# Nanobody Recognition of a Rhizobium LprI-Domain Protein

The target is the lysozyme inhibitor LprI N-terminal domain-containing protein from *Rhizobium*.

Target sequence: MNYLRGGALFTLAVLLSSFFTSTGHVKAAGFDCRYAKSHVEKLICANPELSRFDSQLKDLFVTVQNETSGHDGETGALIDPIGDEQRQWRETVRDRCPDVSCLRKAYTARIREVKEKWSDSLQ

Starting nanobody, numbered sequentially along the chain: QVQLVESGGGLVQAGGSLRLSCAASGSNISKKPMGWYRQAPGKQRELVAAIFTRKVKMYADSVKGRFTLSRDNAKNTVYLQMNSLKPEDTAVYYCNVLKGVDYWGQGTQVTVSS

Predicted starting complex, target first:
Amino acid sequence: MNYLRGGALFTLAVLLSSFFTSTGHVKAAGFDCRYAKSHVEKLICANPELSRFDSQLKDLFVTVQNETSGHDGETGALIDPIGDEQRQWRETVRDRCPDVSCLRKAYTARIREVKEKWSDSLQ
Amino acid sequence: QVQLVESGGGLVQAGGSLRLSCAASGSNISKKPMGWYRQAPGKQRELVAAIFTRKVKMYADSVKGRFTLSRDNAKNTVYLQMNSLKPEDTAVYYCNVLKGVDYWGQGTQVTVSS
């Protein structure tokens, strides 16, 4: 009677699936909310709409950055115009927001701006 | 392997204009960040303009407002329109891909007389 052997094989597959799931899916925003420290980051993580906007903006950013970042052929210095823009926006717009309403406006405006200004890099 | 050929240089009086061309072959440059460099006698080569998209361009302060980068993807070519030229713009001009390729063509000589 081999019920234990069949159960063990099924149990092993379930364990591998659980292990894979637990390592890959810990965040709803474009950053890991387990490490949210600032007031703004906590607001983003606590609000499902803001978390979706942050993930959407992250996906746009990565797509554009992969196409447009480069290096100065003479000096080797990084040239990353959307990286510079994203840092500037985060520091001077997003992180200055006091509340969810401000953050909603900041994200929707930034997502629109990226889609319009960087449209050539969005496939 | 991409090959880049610079052209359109020449002798021009101060206040004049030139359009440089950078024609690419062996690779499509339509989505690649592209730069124009210049090297004056006895000076290090410097980046003066870069194009990332149709709408996203960067210029050195010394040429901002006078130089304009553009791209024609159908011709696999980038252009540098140089207006209000000054004697200090005299240099050999080179184009290059700003993404993962280190090589230099012969460039094109620009000479601006006073």

All structures and effects on binding described here are computational predictions, not measurements.

## L98S

With L98S in place, the binder is predicted to fall far short of the current lead, which is the starting design. In CDR3, L98 rests against target I79 and forms a backbone-to-backbone hydrogen bond with target H71, both in strands. The serine variant cannot be placed reliably on the target. Serine retains the backbone groups needed for that bond, so the likely loss is the nonpolar bulk that covers I79.

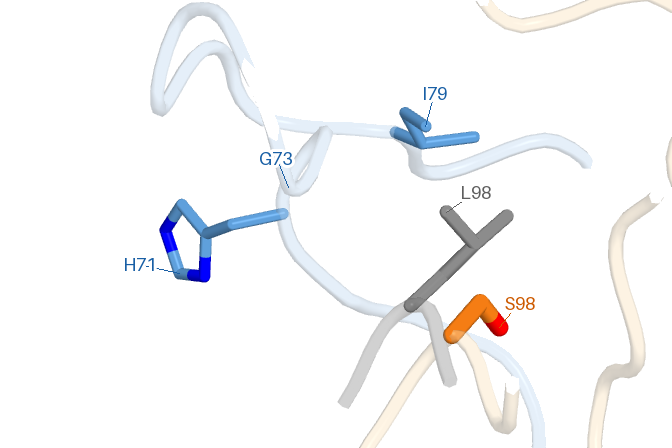
L98S near target H71, G73 and I79, with the old side chain in gray, the new one in orange and target residues in blue. Only one of the repeated predictions is pictured each time, with dashes for its possible hydrogen bonds; some don't hold up in repeat predictions, and the text doesn't count them.

## T53H

Modelling places T53H far below the current lead. T53, in CDR2, lies against W118 and D120 of a target helix, whereas histidine leaves the binding arrangement uncertain. An imidazole ring may be too large for a space that accommodates threonine.

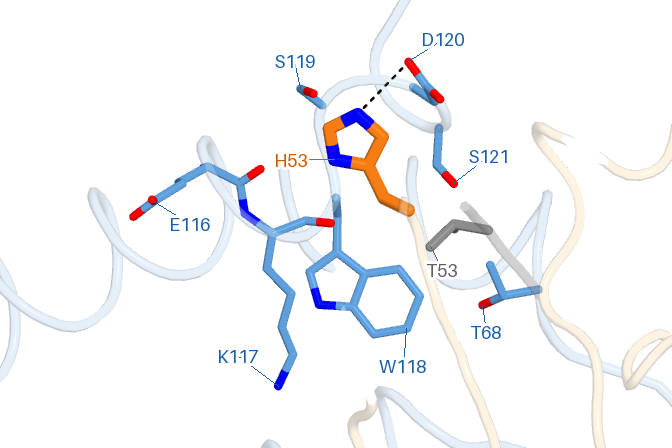
T53H beside target T68 and the stretch from E116 to S121.

## G100R

The G100R variant is predicted to bind much less tightly than the current lead. G100, in CDR3, has no consistent contact with the target. Arginine only grazes target H71, G73 and G76, while binder V101 gains a contact with G73. These additions do not explain the decline, although glycine may permit a loop shape that arginine disfavors.

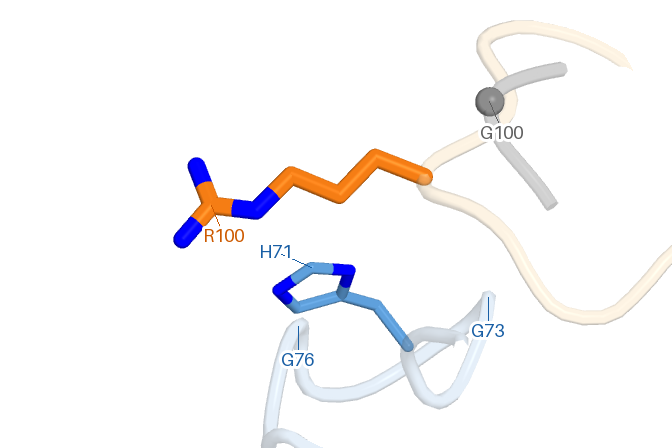
G100R near target H71, G73 and G76, with the earlier binder overlaid on the new pose.

## P33D

For P33D, the modelled interface is much weaker. P33, in CDR1, lightly touches target E67, T68 and S69, and the aspartate variant has no dependable placement. The substitution removes a ring that restrains the backbone and brings a negative charge near target E67, either of which could be costly.

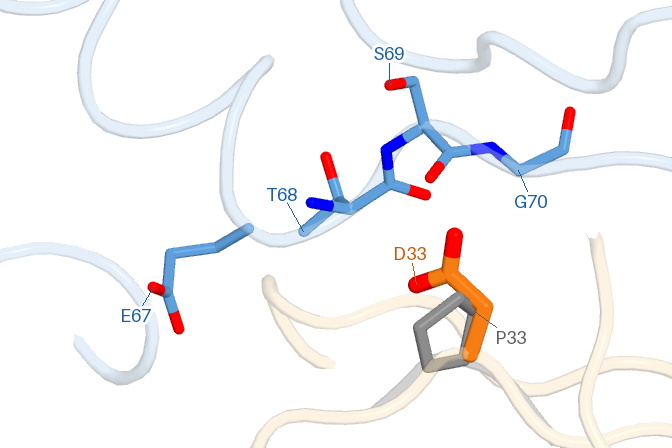
P33D overlaid on the earlier design's pose, near target E67, T68, S69 and G70.

## F52Y

As for F52Y, predicted binding ends up far worse. The ring of F52, in CDR2, nestles against target T68, I79 and P81. Tyrosine adds only a hydroxyl, yet no convincing complex emerges. This largely nonpolar patch may offer neither room nor a hydrogen-bonding partner for the extra group.

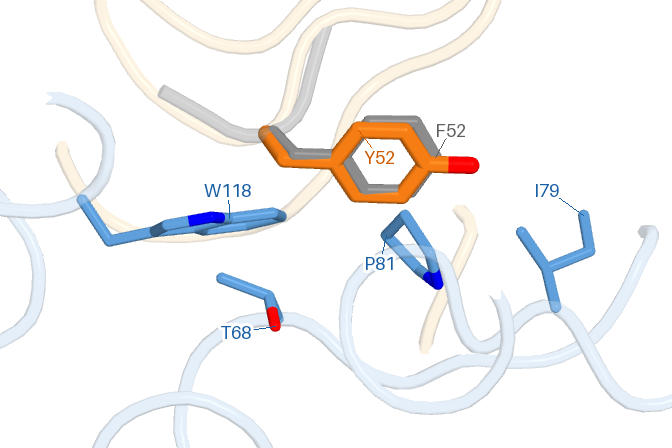
F52Y among target T68, I79, P81 and W118.

## K31N

Computed binding drops sharply after K31N. In CDR1, K31 makes only glancing contact with target E67 and Q123, but with asparagine the binder's position becomes uncertain. Such light contacts hardly account for the effect. A long, positive side chain may matter because attraction to acidic E67 can act without close packing.

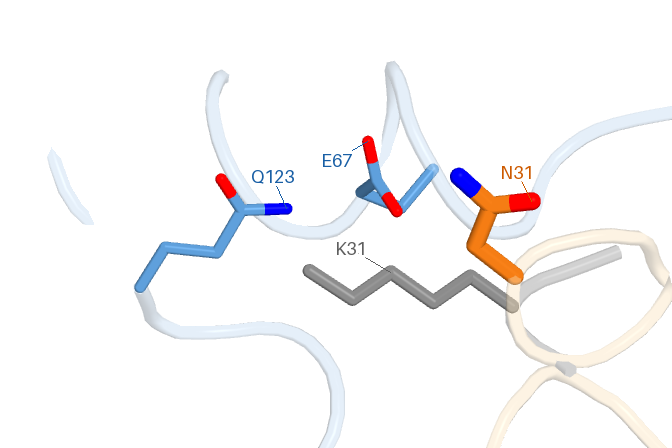
K31N overlaid on the earlier design's pose, near target E67 and Q123.

## M58E

With M58E in place, the binder is predicted to outperform the starting design, and this variant becomes the current lead. At this CDR2 position, methionine brushes target I79, while glutamate brushes P81. The contacts do not explain the gain, but a polar side chain may suit a site at the rim of the interface, where water presumably has access.

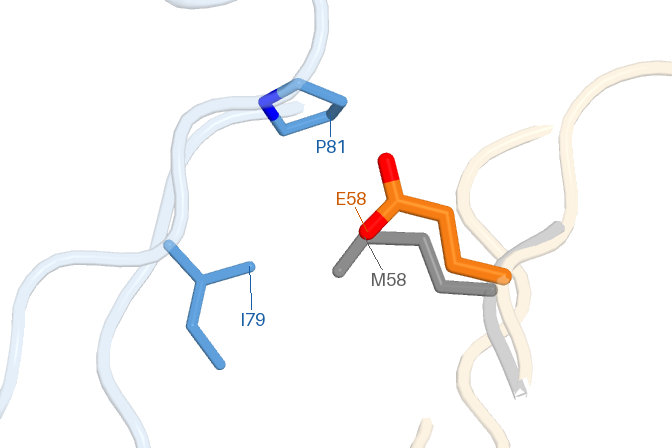
M58E beside target I79 and P81.

## E58F

The prediction puts E58F far below the current lead, so glutamate stays. E58 only skims target P81, and phenylalanine yields no trustworthy arrangement of the two proteins. Although aromatic rings often stack well against proline, a rigid, nonpolar group seems poorly suited to this position.

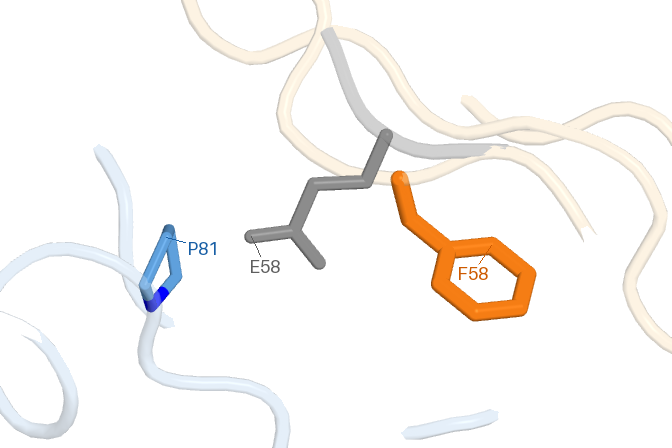
E58F overlaid on the earlier design's pose, near target P81.

## L98F

The L98F variant is predicted to bind more tightly than the current lead and replaces it, carrying M58E forward as well. Phenylalanine preserves leucine's contact with target I79 and the backbone hydrogen bond to H71, and adds packing against G70 and H71. Binder P33 also settles against target T68.

Because glycine has no side chain, target G70 can leave an open surface for a flat ring. Taken with L98S, the result suggests that position 98 benefits from broad nonpolar coverage of the target's strands.

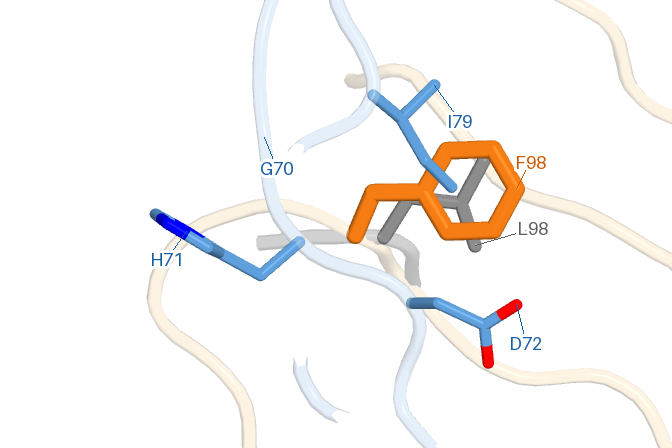
L98F beside target G70, H71, D72 and I79.

## R54K

For R54K, the modelled interface is about as strong as before, and the current lead is retained. R54, in CDR2, lies against target D120 and forms a salt bridge with it. Lysine keeps the positive charge but makes only faint contact. The bridge therefore appears to contribute little, as is common when charged groups can be solvated by water instead.

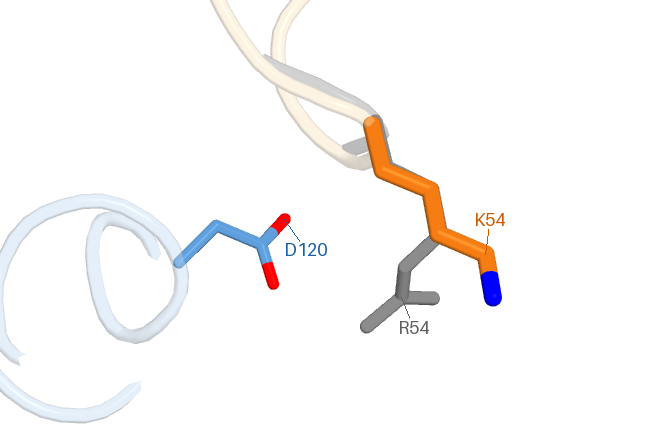
R54K beside target D120.

## T53W

As for T53W, the binder is expected to bind far worse than the current lead. T53 sits against target W118, and tryptophan in its place leaves the complex without a reliable pose. Both rings tried here fare badly, which suggests that space beside this helix is limited.

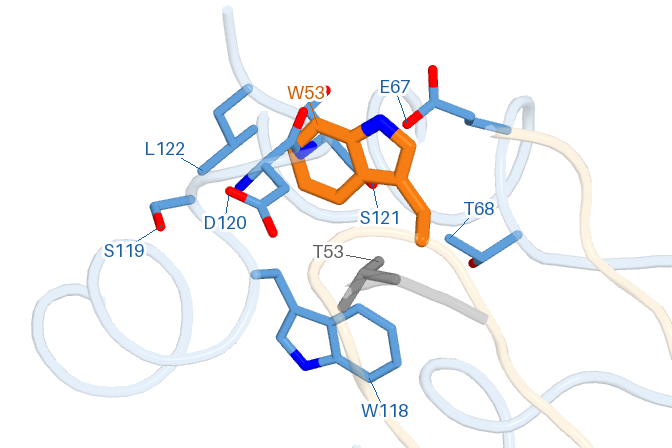
T53W overlaid on the earlier design's pose, near target E67, T68 and W118 through L122.

## K31R

After K31R, computed binding stays about level, and the substitution is not kept. In the current lead, K31 lies against target E67. Arginine maintains that contact, forms a salt bridge with E67 and donates a hydrogen bond to the backbone of target D120. The extra bonds bring no evident benefit. Set beside K31N, this suggests that length and positive charge are what count, and lysine already supplies both.

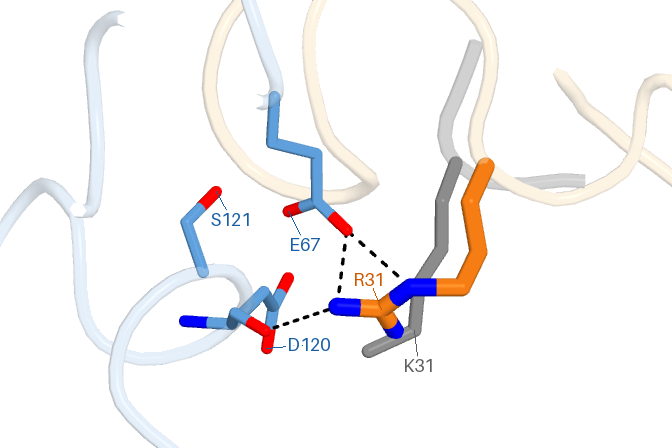
K31R near target E67, D120 and S121.

## E58I

With E58I in place, the binder is predicted to underperform the current lead by a wide margin. Glutamate grazes target Y3 and P81, whereas isoleucine grazes I79. Binder F52 gains contact with target T68, but K31 loses its packing against E67, and framework Y37 loses its hydrogen bonds to target D72 and the G73 backbone. The branched, nonpolar side chain may shift the binder's seating enough to disturb contacts elsewhere.

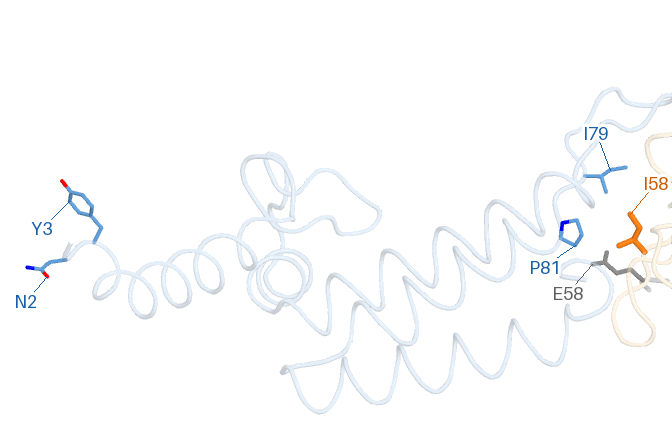
E58I near target N2, Y3, I79 and P81.

## F52L

Modelling ranks F52L far below the current lead. F52 covers target I79 and P81, while leucine keeps P81 and exchanges I79 for W118. The backbone of binder K55 gains a hydrogen bond to target D120, but binder K31 no longer lies against E67. Since tyrosine also fares poorly, neither hydrophobicity nor aromaticity alone seems sufficient. The patch appears to select for the particular shape of phenylalanine.

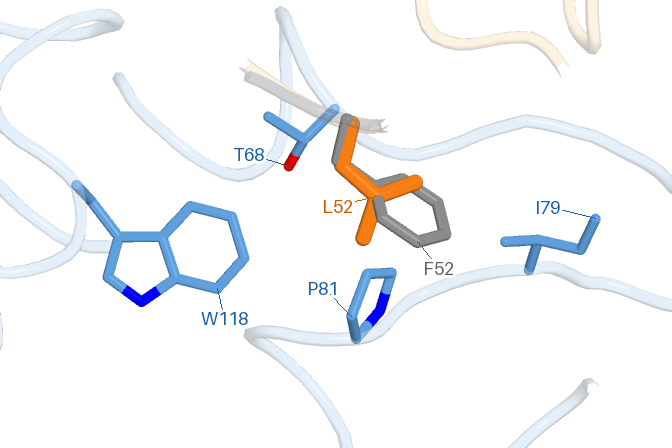
F52L among target T68, I79, P81 and W118.

## E58Q

The E58Q variant is predicted to bind about as tightly as the current lead, which keeps its glutamate. Glutamine retains the light contact with target P81 but not that with Y3, and binder F52 picks up target T68. The negative charge thus seems dispensable. Glutamate and glutamine share a flexible stem and a polar tip, a combination lacking in the less favorable methionine, phenylalanine and isoleucine.

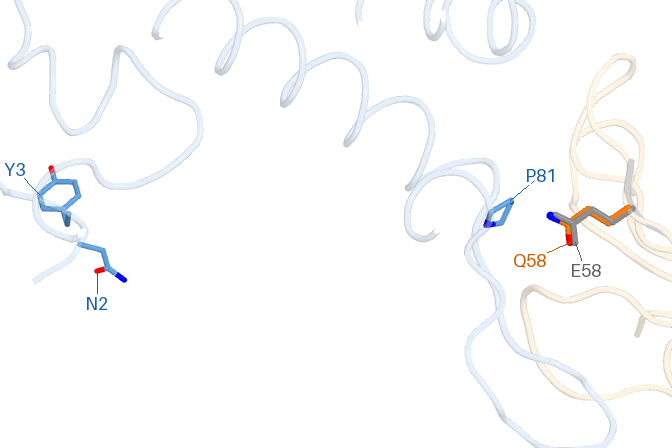
E58Q near target N2, Y3 and P81.

## R54E

For R54E, the modelled interface binds much as before, so arginine remains. The salt bridge to target D120 gives way to a marginal contact. Binder T53 gains packing against D120, and K55 loses its hydrogen bond to the backbone of target E116. That even charge reversal is tolerated supports the inference from R54K that this ion pair is not a major anchor.

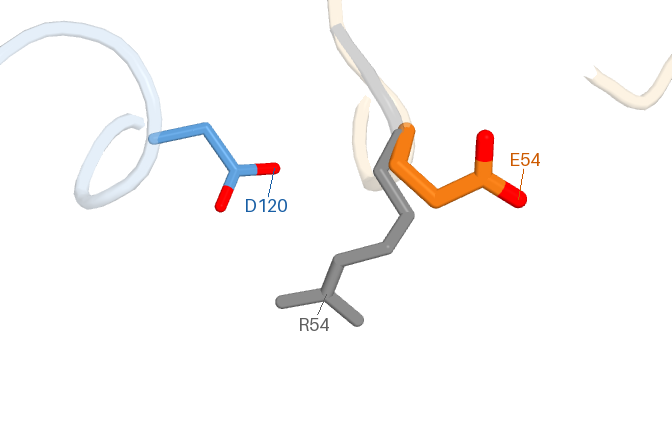
R54E beside target D120.

## P33A

As for P33A, predicted binding ends up far worse, and the substitution is discarded. P33 rests against target T68 in the current lead, while the alanine variant cannot be positioned with confidence. Alanine is uncharged, so repulsion cannot explain both this result and P33D. The common loss is the proline ring, which probably both shapes CDR1 and supplies a small packing surface.

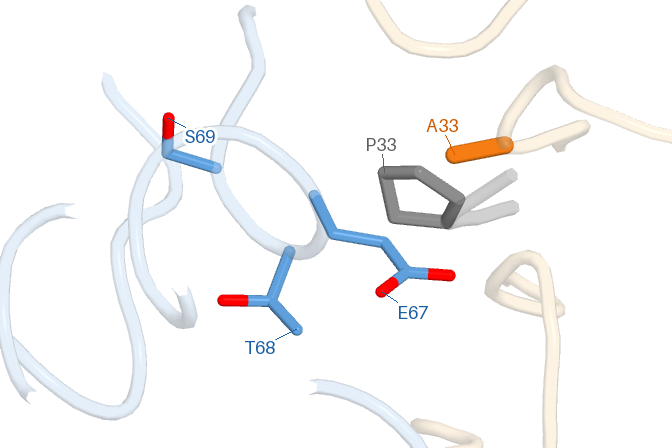
P33A overlaid on the earlier design's pose, near target E67, T68 and S69.

## The final design: M58E+L98F

The best design overall is M58E+L98F. It is predicted to bind far better than the starting nanobody, and its interface is modelled with confidence.

Final sequence: QVQLVESGGGLVQAGGSLRLSCAASGSNISKKPMGWYRQAPGKQRELVAAIFTRKVKEYADSVKGRFTLSRDNAKNTVYLQMNSLKPEDTAVYYCNVFKGVDYWGQGTQVTVSS

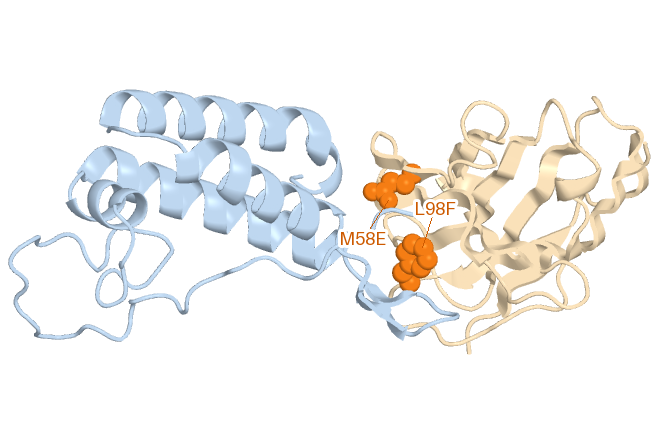
The final complex, with the target in pale blue, the binder in pale orange and the substituted side chains E58 and F98 as orange spheres.

## What this target asks of a binder

The predictions favor a closely fitted nonpolar center around target I79. Phenylalanine is preferred at binder position 98, covering target G70, H71 and I79, and at position 52, covering I79 and P81. Serine at 98, and tyrosine or leucine at 52, carry large predicted penalties.

Around this center, the predictions favor proline at binder position 33 against target T68, a compact threonine at 53 against W118, and glycine over arginine at 100. Replacing that proline or putting a ring at 53 is best avoided. Position 31 appears to need a long, positive side chain near target E67. Position 58 does best with glutamate or glutamine and poorly with phenylalanine or isoleucine, while position 54 tolerates either charge.

Other modelled contacts complete the interface, though no variant tests them directly. Framework Y37, R45 and W104 engage the target's D72–E74 segment, K55 and V56 meet its E116–S119 helical stretch, and K99 hydrogen-bonds to the backbone of target N66 and S69. Overall, the predictions favor precise nonpolar fit and preserved loop shape over additional salt bridges.